# Designing a minibinder against a Bacteroidales mobilization protein

Our target is a mobilization protein from Bacteroidales: MVSSKNKNMEQKNKGGRPTKTLSEKRKYQVLLRLNTMEYYTLLGKAREASITRTEFLRRLIAKAEVKAHIKPEEMQLIRTVSGMANNLNQITHRLNAFGISALNEDLNALKQLIHELMKRLKP

We start from this minibinder: DETVERIVVEDPGDYVEARYRDGRFPASLTARSSRPRHQRLLALVGDVLQDSGFFDVRVLPDGSVRIEPRPGVSPALMLLLKFFLLQVVRSLRQ

The two are predicted to dock like this:
Amino acid sequence: MVSSKNKNMEQKNKGGRPTKTLSEKRKYQVLLRLNTMEYYTLLGKAREASITRTEFLRRLIAKAEVKAHIKPEEMQLIRTVSGMANNLNQITHRLNAFGISALNEDLNALKQLIHELMKRLKP
Amino acid sequence: DETVERIVVEDPGDYVEARYRDGRFPASLTARSSRPRHQRLLALVGDVLQDSGFFDVRVLPDGSVRIEPRPGVSPALMLLLKFFLLQVVRSLRQ
């Protein structure tokens, strides 16, 4: 399990010395194990920024996002509605080639709904 | 007055239902998937439909999504929407 490290200066809070702002006190600890490449990447990036490795990780927590993995049912829906958008384009093209434009607004409305749905399904 | 067409996709809880008042175009549509995970995706489809401004959409307690056209919406769009919803429900099953 990989999680961002959030470390107090000591494992135990040395009571009697809290700051005035208890919400700012770093009281939680997370163990993070890194392989060699990950470790030296972290070391290099922290050195580049002139901060400690721990502070680098804390800044990442404040600013980084982890993109959600697309679930199988979401991926299947994306494939289906993409195929439907392509089919609507072909239907529209064929109707226009025969001079039939009466359904263009309805077909375009449905295409727009499908594109909006795909936008909301993408991570 | 009202004719009801329910198109079931393998399970009774997976369907698209069209209500016809006096014509060949749906006056309202209801879509349902039996699995809670798929019901969430149907609700998202419902949100897109509601946000379009063409439809009034309700998510019912059983997880189904009911869609009614706002005034001025083309009957042809409702028919197209019926087939769109059917493909969505079918896709969620496999």

Every structure here is computed, as is every verdict on whether a change strengthens, weakens or preserves binding; nothing is measured.

## V45I

We begin with Val45, in the binder's first helix, resting against the target's Leu117. For V45I, the model expects binding to fall. Isoleucine still meets Leu117, and the binder's Leu41 even picks up the target's Leu77, so the contacts don't explain the drop. The starting design remains our incumbent, the best so far, on which each mutant is built.

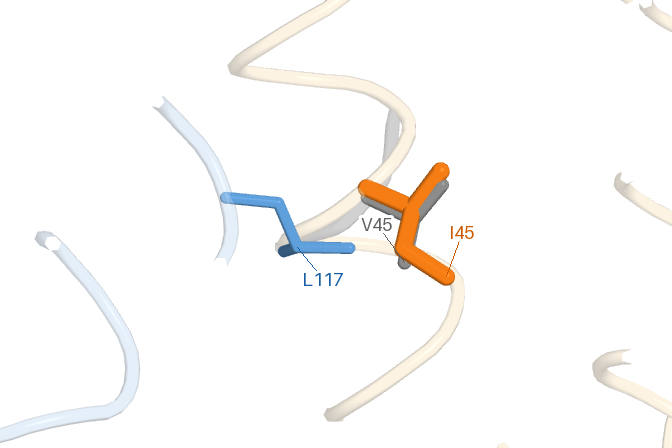
V45I beside the target's Leu117, with the old side chain in gray, the new one in orange and the target in blue. Only one of the repeated predictions is pictured each time, with dashes for its possible hydrogen bonds; the text follows the consensus of the predictions, so the two can differ.

## F84Y

Now cross to the binder's second helix, where Phe84 nestles among the target's Val81, Met84, Leu110 and Ile114. What F84Y does, basically, is reduce predicted binding, and sharply. Tyrosine loses Val81. Along the helix, the binder's Leu77 lets go of the target's Asp106, and its Ser91 stops hydrogen bonding to the target's Thr80. A hydroxyl probably sits badly in such greasy surroundings. We keep phenylalanine.

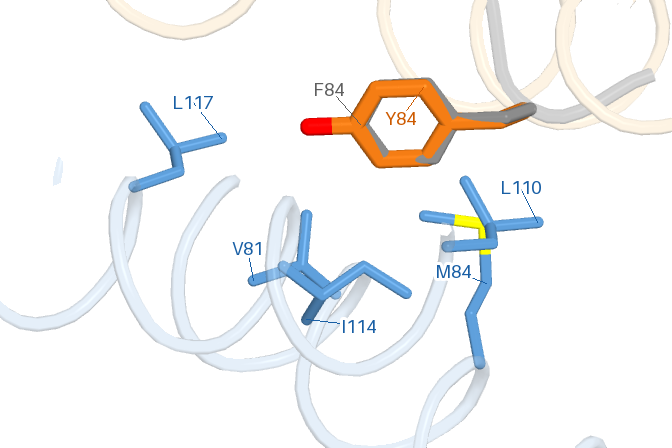
F84Y with the target's Val81, Met84, Leu110, Ile114 and Leu117.

## L41F and P71A

The binder's Leu41, in the first helix, lies against the target's Glu73 and Glu74, while its Pro71 sits in a loop with no lasting target contact. In the modelled complex, the L41F and P71A variant is strongly affinity-reducing. Phenylalanine leaves the glutamates for the target's Leu77, Leu117 and Leu121, and the alanine stays clear. The relocated ring is a plausible cause, though this mutant alone can't separate the substitutions. Neither goes forward.

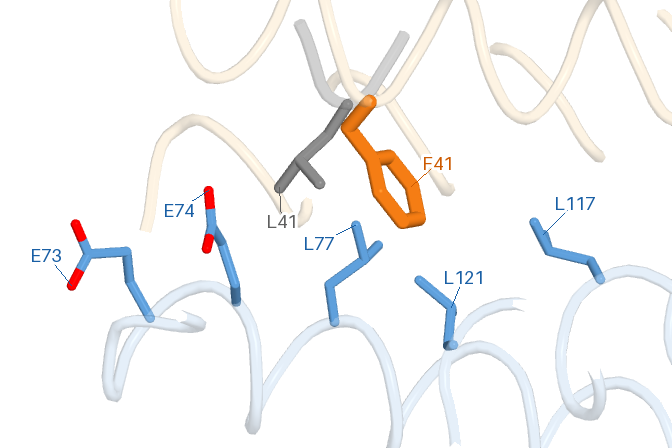
L41F with the target's Glu73, Glu74, Leu77, Leu117 and Leu121.

## S91N

Ser91, late in the binder's second helix, touches the target's Thr80 and hydrogen bonds to it. If S91N is introduced, binding is predicted to weaken. Asparagine still touches Thr80 and reaches the target's Gln76, but trades the original hydrogen bond for one to Gln76 involving the backbone. The shorter serine seems better matched to the distance here, and it stays.

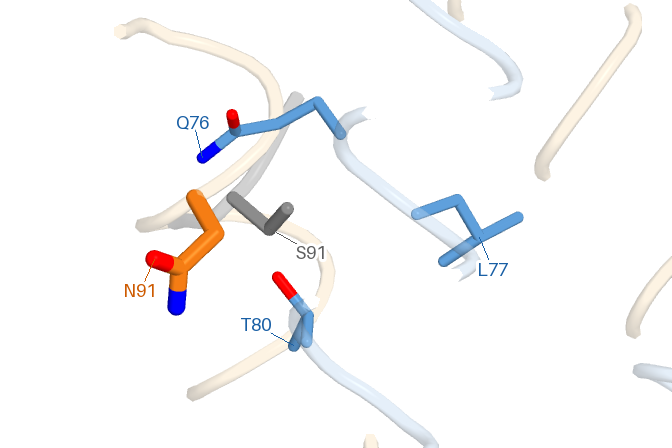
S91N with the target's Gln76, Leu77 and Thr80.

## V45Y

Back to the binder's Val45, against the target's Leu117. It is V45Y that we evaluate this time, and the result is a far looser predicted binder than the incumbent. The model can't place it on the target with confidence, so we have no new contacts to read. A large ring with a polar tip may simply not fit between these helices. We discard it.

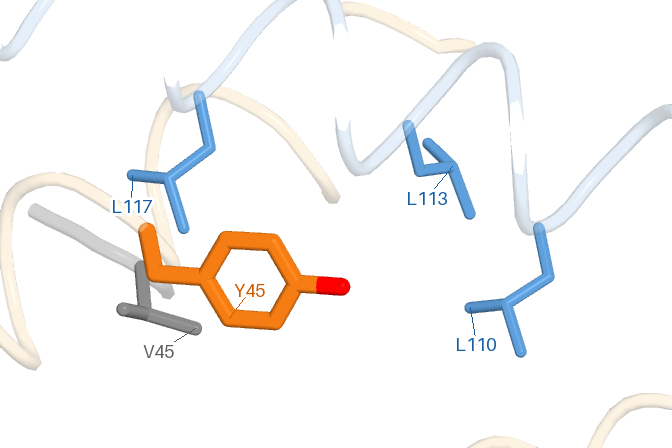
V45Y with the target's Leu110, Leu113 and Leu117.

## V88H

Val88, on the binder's second helix, leans on the target's Leu77. For V88H, the model expects binding to fall steeply. No reliable bound arrangement emerges. Histidine is bigger and more polar than valine, and either property could spoil a close fit against leucine. Valine stays.

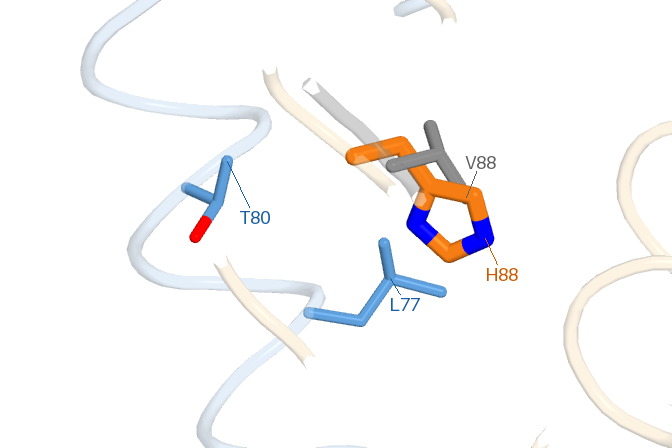
V88H with the target's Leu77 and Thr80.

## V48A and L80I

This mutant alters both binder helices. Val48 meets the target's Leu113, Glu116, Leu117 and Arg120, and Leu80 meets its Asp106 and Leu107. What V48A and L80I do together is greatly reduce predicted binding. Again, the placement is too uncertain to interpret. Alanine could leave a hollow, and isoleucine branches closer to the backbone than leucine, but this pair doesn't tell us which matters. We drop both.

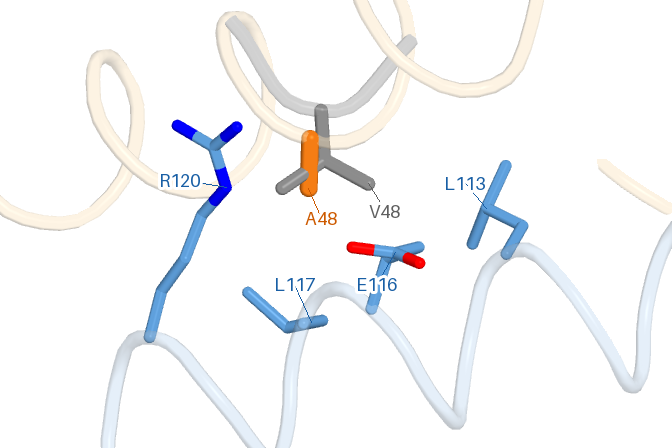
V48A with the target's Leu113, Glu116, Leu117 and Arg120.

## F54Y

Phe54 sits in the loop after the binder's first helix and covers the target's Ala109. In the modelled complex, F54Y is an affinity-enhancing change. Tyrosine keeps that contact, and elsewhere the binder's Arg40 no longer crowds the like-charged Lys71 of the target. Neither observation clearly accounts for the gain. Perhaps a loop lets the hydroxyl stay in water while the ring does its job. This mutant becomes the incumbent.

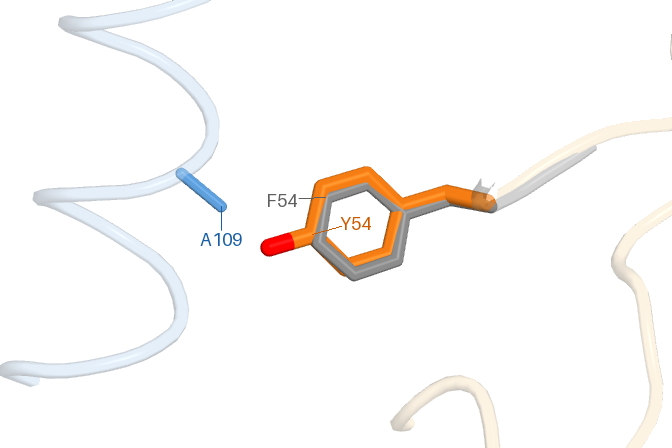
F54Y with the target's Ala109.

## L41Y and L80I

Take the binder's Leu41, against the target's Glu73 and Glu74, and its Leu80, against the target's Asp106 and Leu107. If L41Y and L80I are introduced, binding is predicted to weaken severely. The model finds no trustworthy way to seat this mutant. Both rings tried at position 41 have now fared badly, but always alongside another substitution, so crowding there is only a suspicion. Both leucines stay.

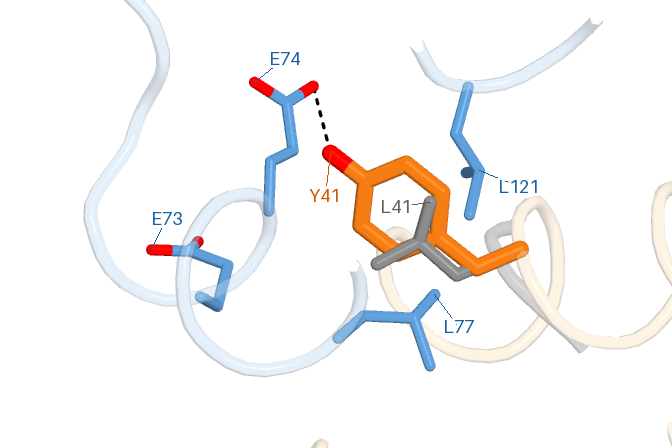
L41Y with the target's Glu73, Glu74, Leu77 and Leu121.

## A76Q and F84W

In the binder's second helix, Ala76 just grazes the target's Leu103 and Asp106, and Phe84, in this incumbent, contacts its Met84, Leu110 and Ile114. Evaluating A76Q with F84W, we get a much looser predicted binder. Glutamine settles on Leu103 and tryptophan extends to the target's Leu117, but the binder's His38 and Leu41 both lose the target's Glu73. The larger side chains may be propping the interface open. We keep neither.

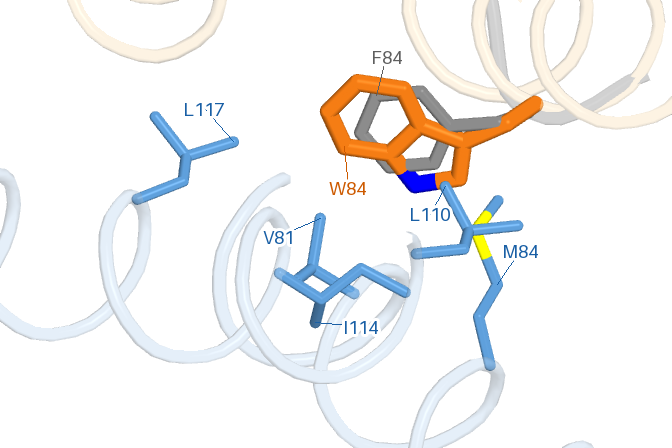
F84W with the target's Val81, Met84, Leu110, Ile114 and Leu117.

## L80I

Now we change only the binder's Leu80, which lies against the target's Asp106 and Leu107. For L80I, the model expects binding to fall a long way. Isoleucine holds Leu107 but swaps Asp106 for the target's Leu110, and the binder's Leu77 loses the target's Ala109. The atoms are the same, so shape is the likely issue: branching next to the backbone suits this helix position poorly. Leucine stays. Notice that L80I could by itself explain both earlier pairs containing it, leaving V48A and L41Y unresolved.

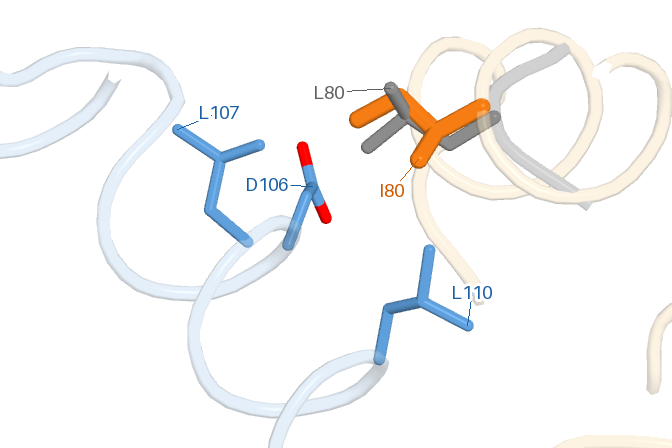
L80I with the target's Asp106, Leu107 and Leu110.

## L77K and L80F

The binder's Leu77 touches the target's Asp106 and Ala109; a turn along, its Leu80 touches Asp106 and Leu107. What L77K and L80F do, basically, is reduce predicted binding. Yet all those contacts survive. Lysine adds salt bridges to the target's Glu105 and Asp106, and phenylalanine adds its Leu103 and Leu110. The contacts don't explain the loss, although exposed salt bridges often barely repay the water they displace. The incumbent stands.

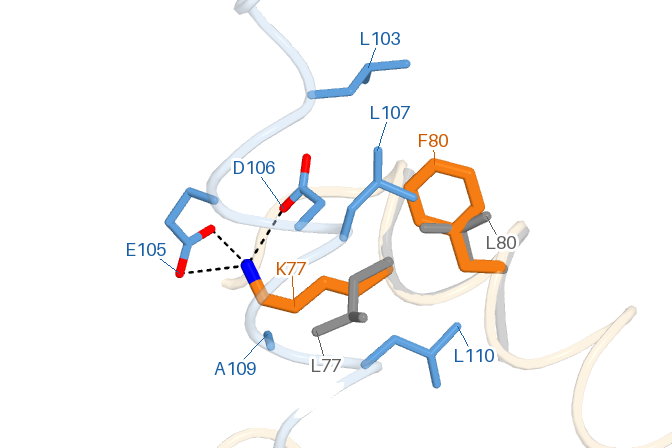
L77K and L80F with the target's Leu103, Glu105, Asp106, Leu107, Ala109 and Leu110.

## T3V

Thr3, in the binder's first strand, has no persistent contact with the target. In the modelled complex, T3V is roughly affinity-neutral. Valine makes no lasting contact either, and a similarly shaped residue away from the interface presumably changes little. We stay with threonine.

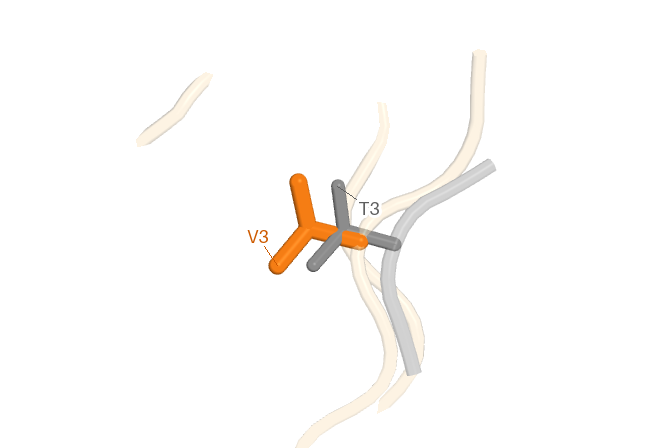
T3V, with no target residue near enough to draw.

## S52T and V88I

Ser52, in the binder's first helix, only brushes the target's Leu113, and Val88, in the second, rests on the target's Leu77. If S52T and V88I are introduced, binding is predicted to weaken greatly. Threonine makes no steady contact, while isoleucine keeps its partner. Meanwhile, Leu113 loses the binder's Val48 and meets its Phe84 instead. Added bulk may have shifted the packing, though we can't say from which position. Both are set aside.

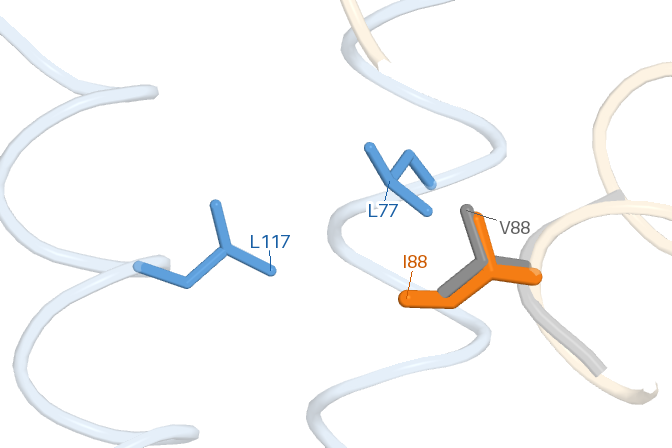
V88I with the target's Leu77 and Leu117.

## L44F and F84L

Here the binder trades a leucine and a phenylalanine between its helices. Leu44 contacts the target's Leu117, Arg120 and Leu121, and Phe84 its Met84, Leu110 and Ile114. Evaluating L44F with F84L gives a far looser predicted binder than the incumbent. Both positions keep their partners and some contacts appear elsewhere, but the binder's Val48 again loses the target's Leu113. Having the same neighbors apparently doesn't guarantee the same fit. We keep neither, and can't blame either alone.

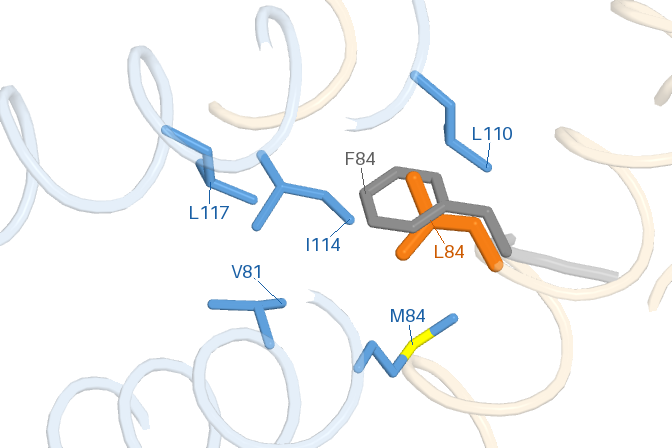
F84L with the target's Val81, Met84, Leu110, Ile114 and Leu117.

## R35D and Q87N

Arg35, in the loop before the binder's first helix, makes no regular target contact. Gln87, in the second helix, lies against the target's Met84. For R35D with Q87N, the model expects binding to rise. Asparagine keeps Met84, aspartate stays off the target, and the binder's Arg37 now touches the target's Glu73. Removing a positive charge might help Arg37 settle, or the shorter amide might fit better. The credit belongs to the pair, and both enter the new incumbent.

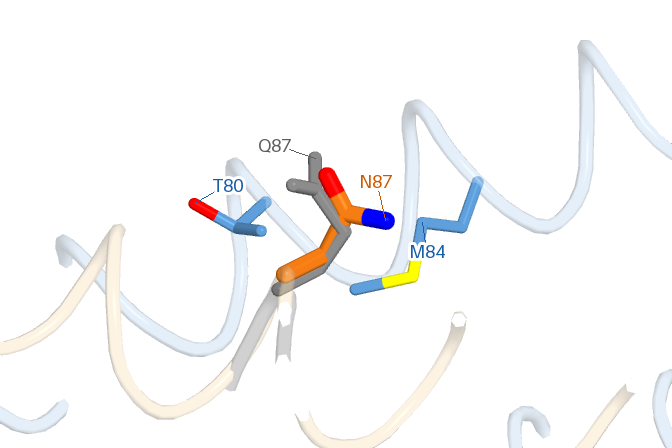
Q87N with the target's Thr80 and Met84.

## P71A

We return to the binder's Pro71, the loop residue without a steady target partner. What P71A does alone is leave predicted binding about as it was. Alanine likewise finds no partner, and the loop seems not to need proline's rigidity. That points toward L41F as the cause of the earlier loss, although the background has since changed. Proline stays.

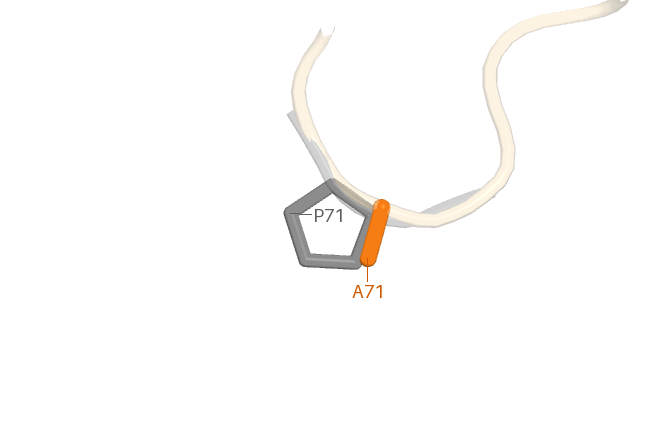
P71A, with no target residue close enough to show.

## S33A and V45I

The binder's Ser33 is a loop residue with no sustained target contact, and its Val45 still rests on the target's Leu117. In the modelled complex, the S33A and V45I variant is affinity-enhancing. Alanine stays clear, while isoleucine now spans the target's Leu77 as well as Leu117. Remember, V45I alone lowered predicted binding in the starting design, where it didn't reach Leu77. S33A or the intervening substitutions may let it sit differently, or S33A may supply the gain itself. We carry both forward.

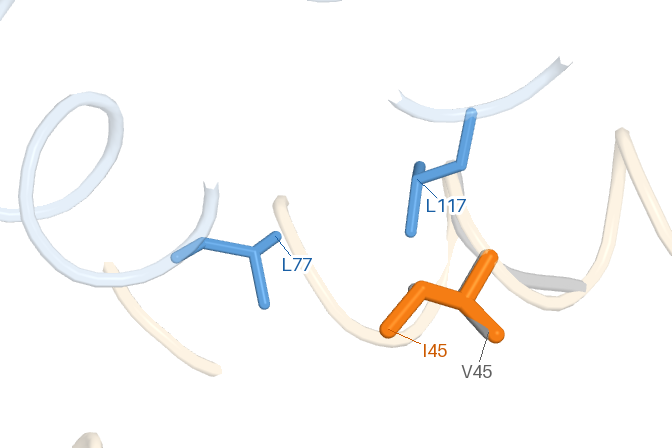
V45I with the target's Leu77 and Leu117.

## What this target wants from a binder

The best design overall carries S33A, R35D, V45I, F54Y and Q87N: DETVERIVVEDPGDYVEARYRDGRFPASLTARASDPRHQRLLALIGDVLQDSGYFDVRVLPDGSVRIEPRPGVSPALMLLLKFFLLNVVRSLRQ

Its interface is confidently modelled, and it is predicted to bind far better than our starting point.

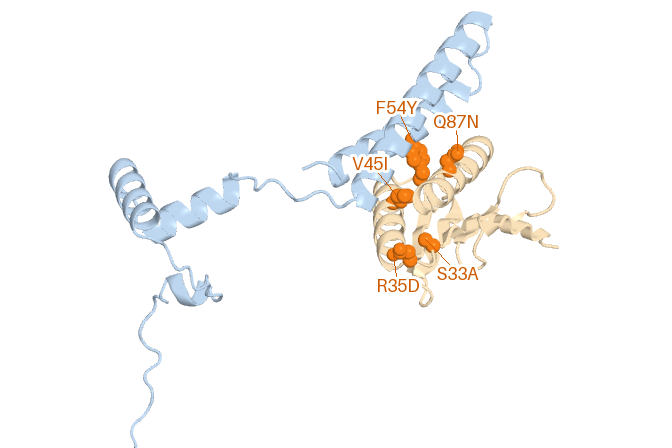
The whole final complex, with the target in pale blue, the binder in pale orange and the side chains that differ from the start as orange spheres.

The predictions favor two binder helices laying closely fitted hydrophobic side chains against the target's helices. On the first, Leu41, Leu44, Ile45, Val48 and Leu49 together cover the target's Leu77, Leu113, Leu117 and Leu121. Position 45 suits a compact aliphatic residue, with isoleucine's value depending on context. On the second, the binder's Leu77, Leu80, Phe84 and Val88 run from the target's Leu107 and Ala109, past Leu110, Ile114, Val81 and Met84, to its Leu77. Phenylalanine at 84 beats every alternative tried, though only tyrosine was tested alone.

Around that core, the favored design is more polar. The binder's Arg37, Arg40 and Asp51 form salt bridges with the target's Glu73, Glu74 and Arg120, respectively, and its Ser74 and Ser91 hydrogen bond to the target's Asp106 and Thr80. The binder also does well with tyrosine at 54, over the target's Ala109, and with asparagine at 87, introduced alongside aspartate at 35.

The predictions disfavor polar rings at binder positions 45, 84 and 88, isoleucine at 80, asparagine at 91 and probably a ring at 41. Above all, they favor a close fit in the core over simply adding bulk or contacts.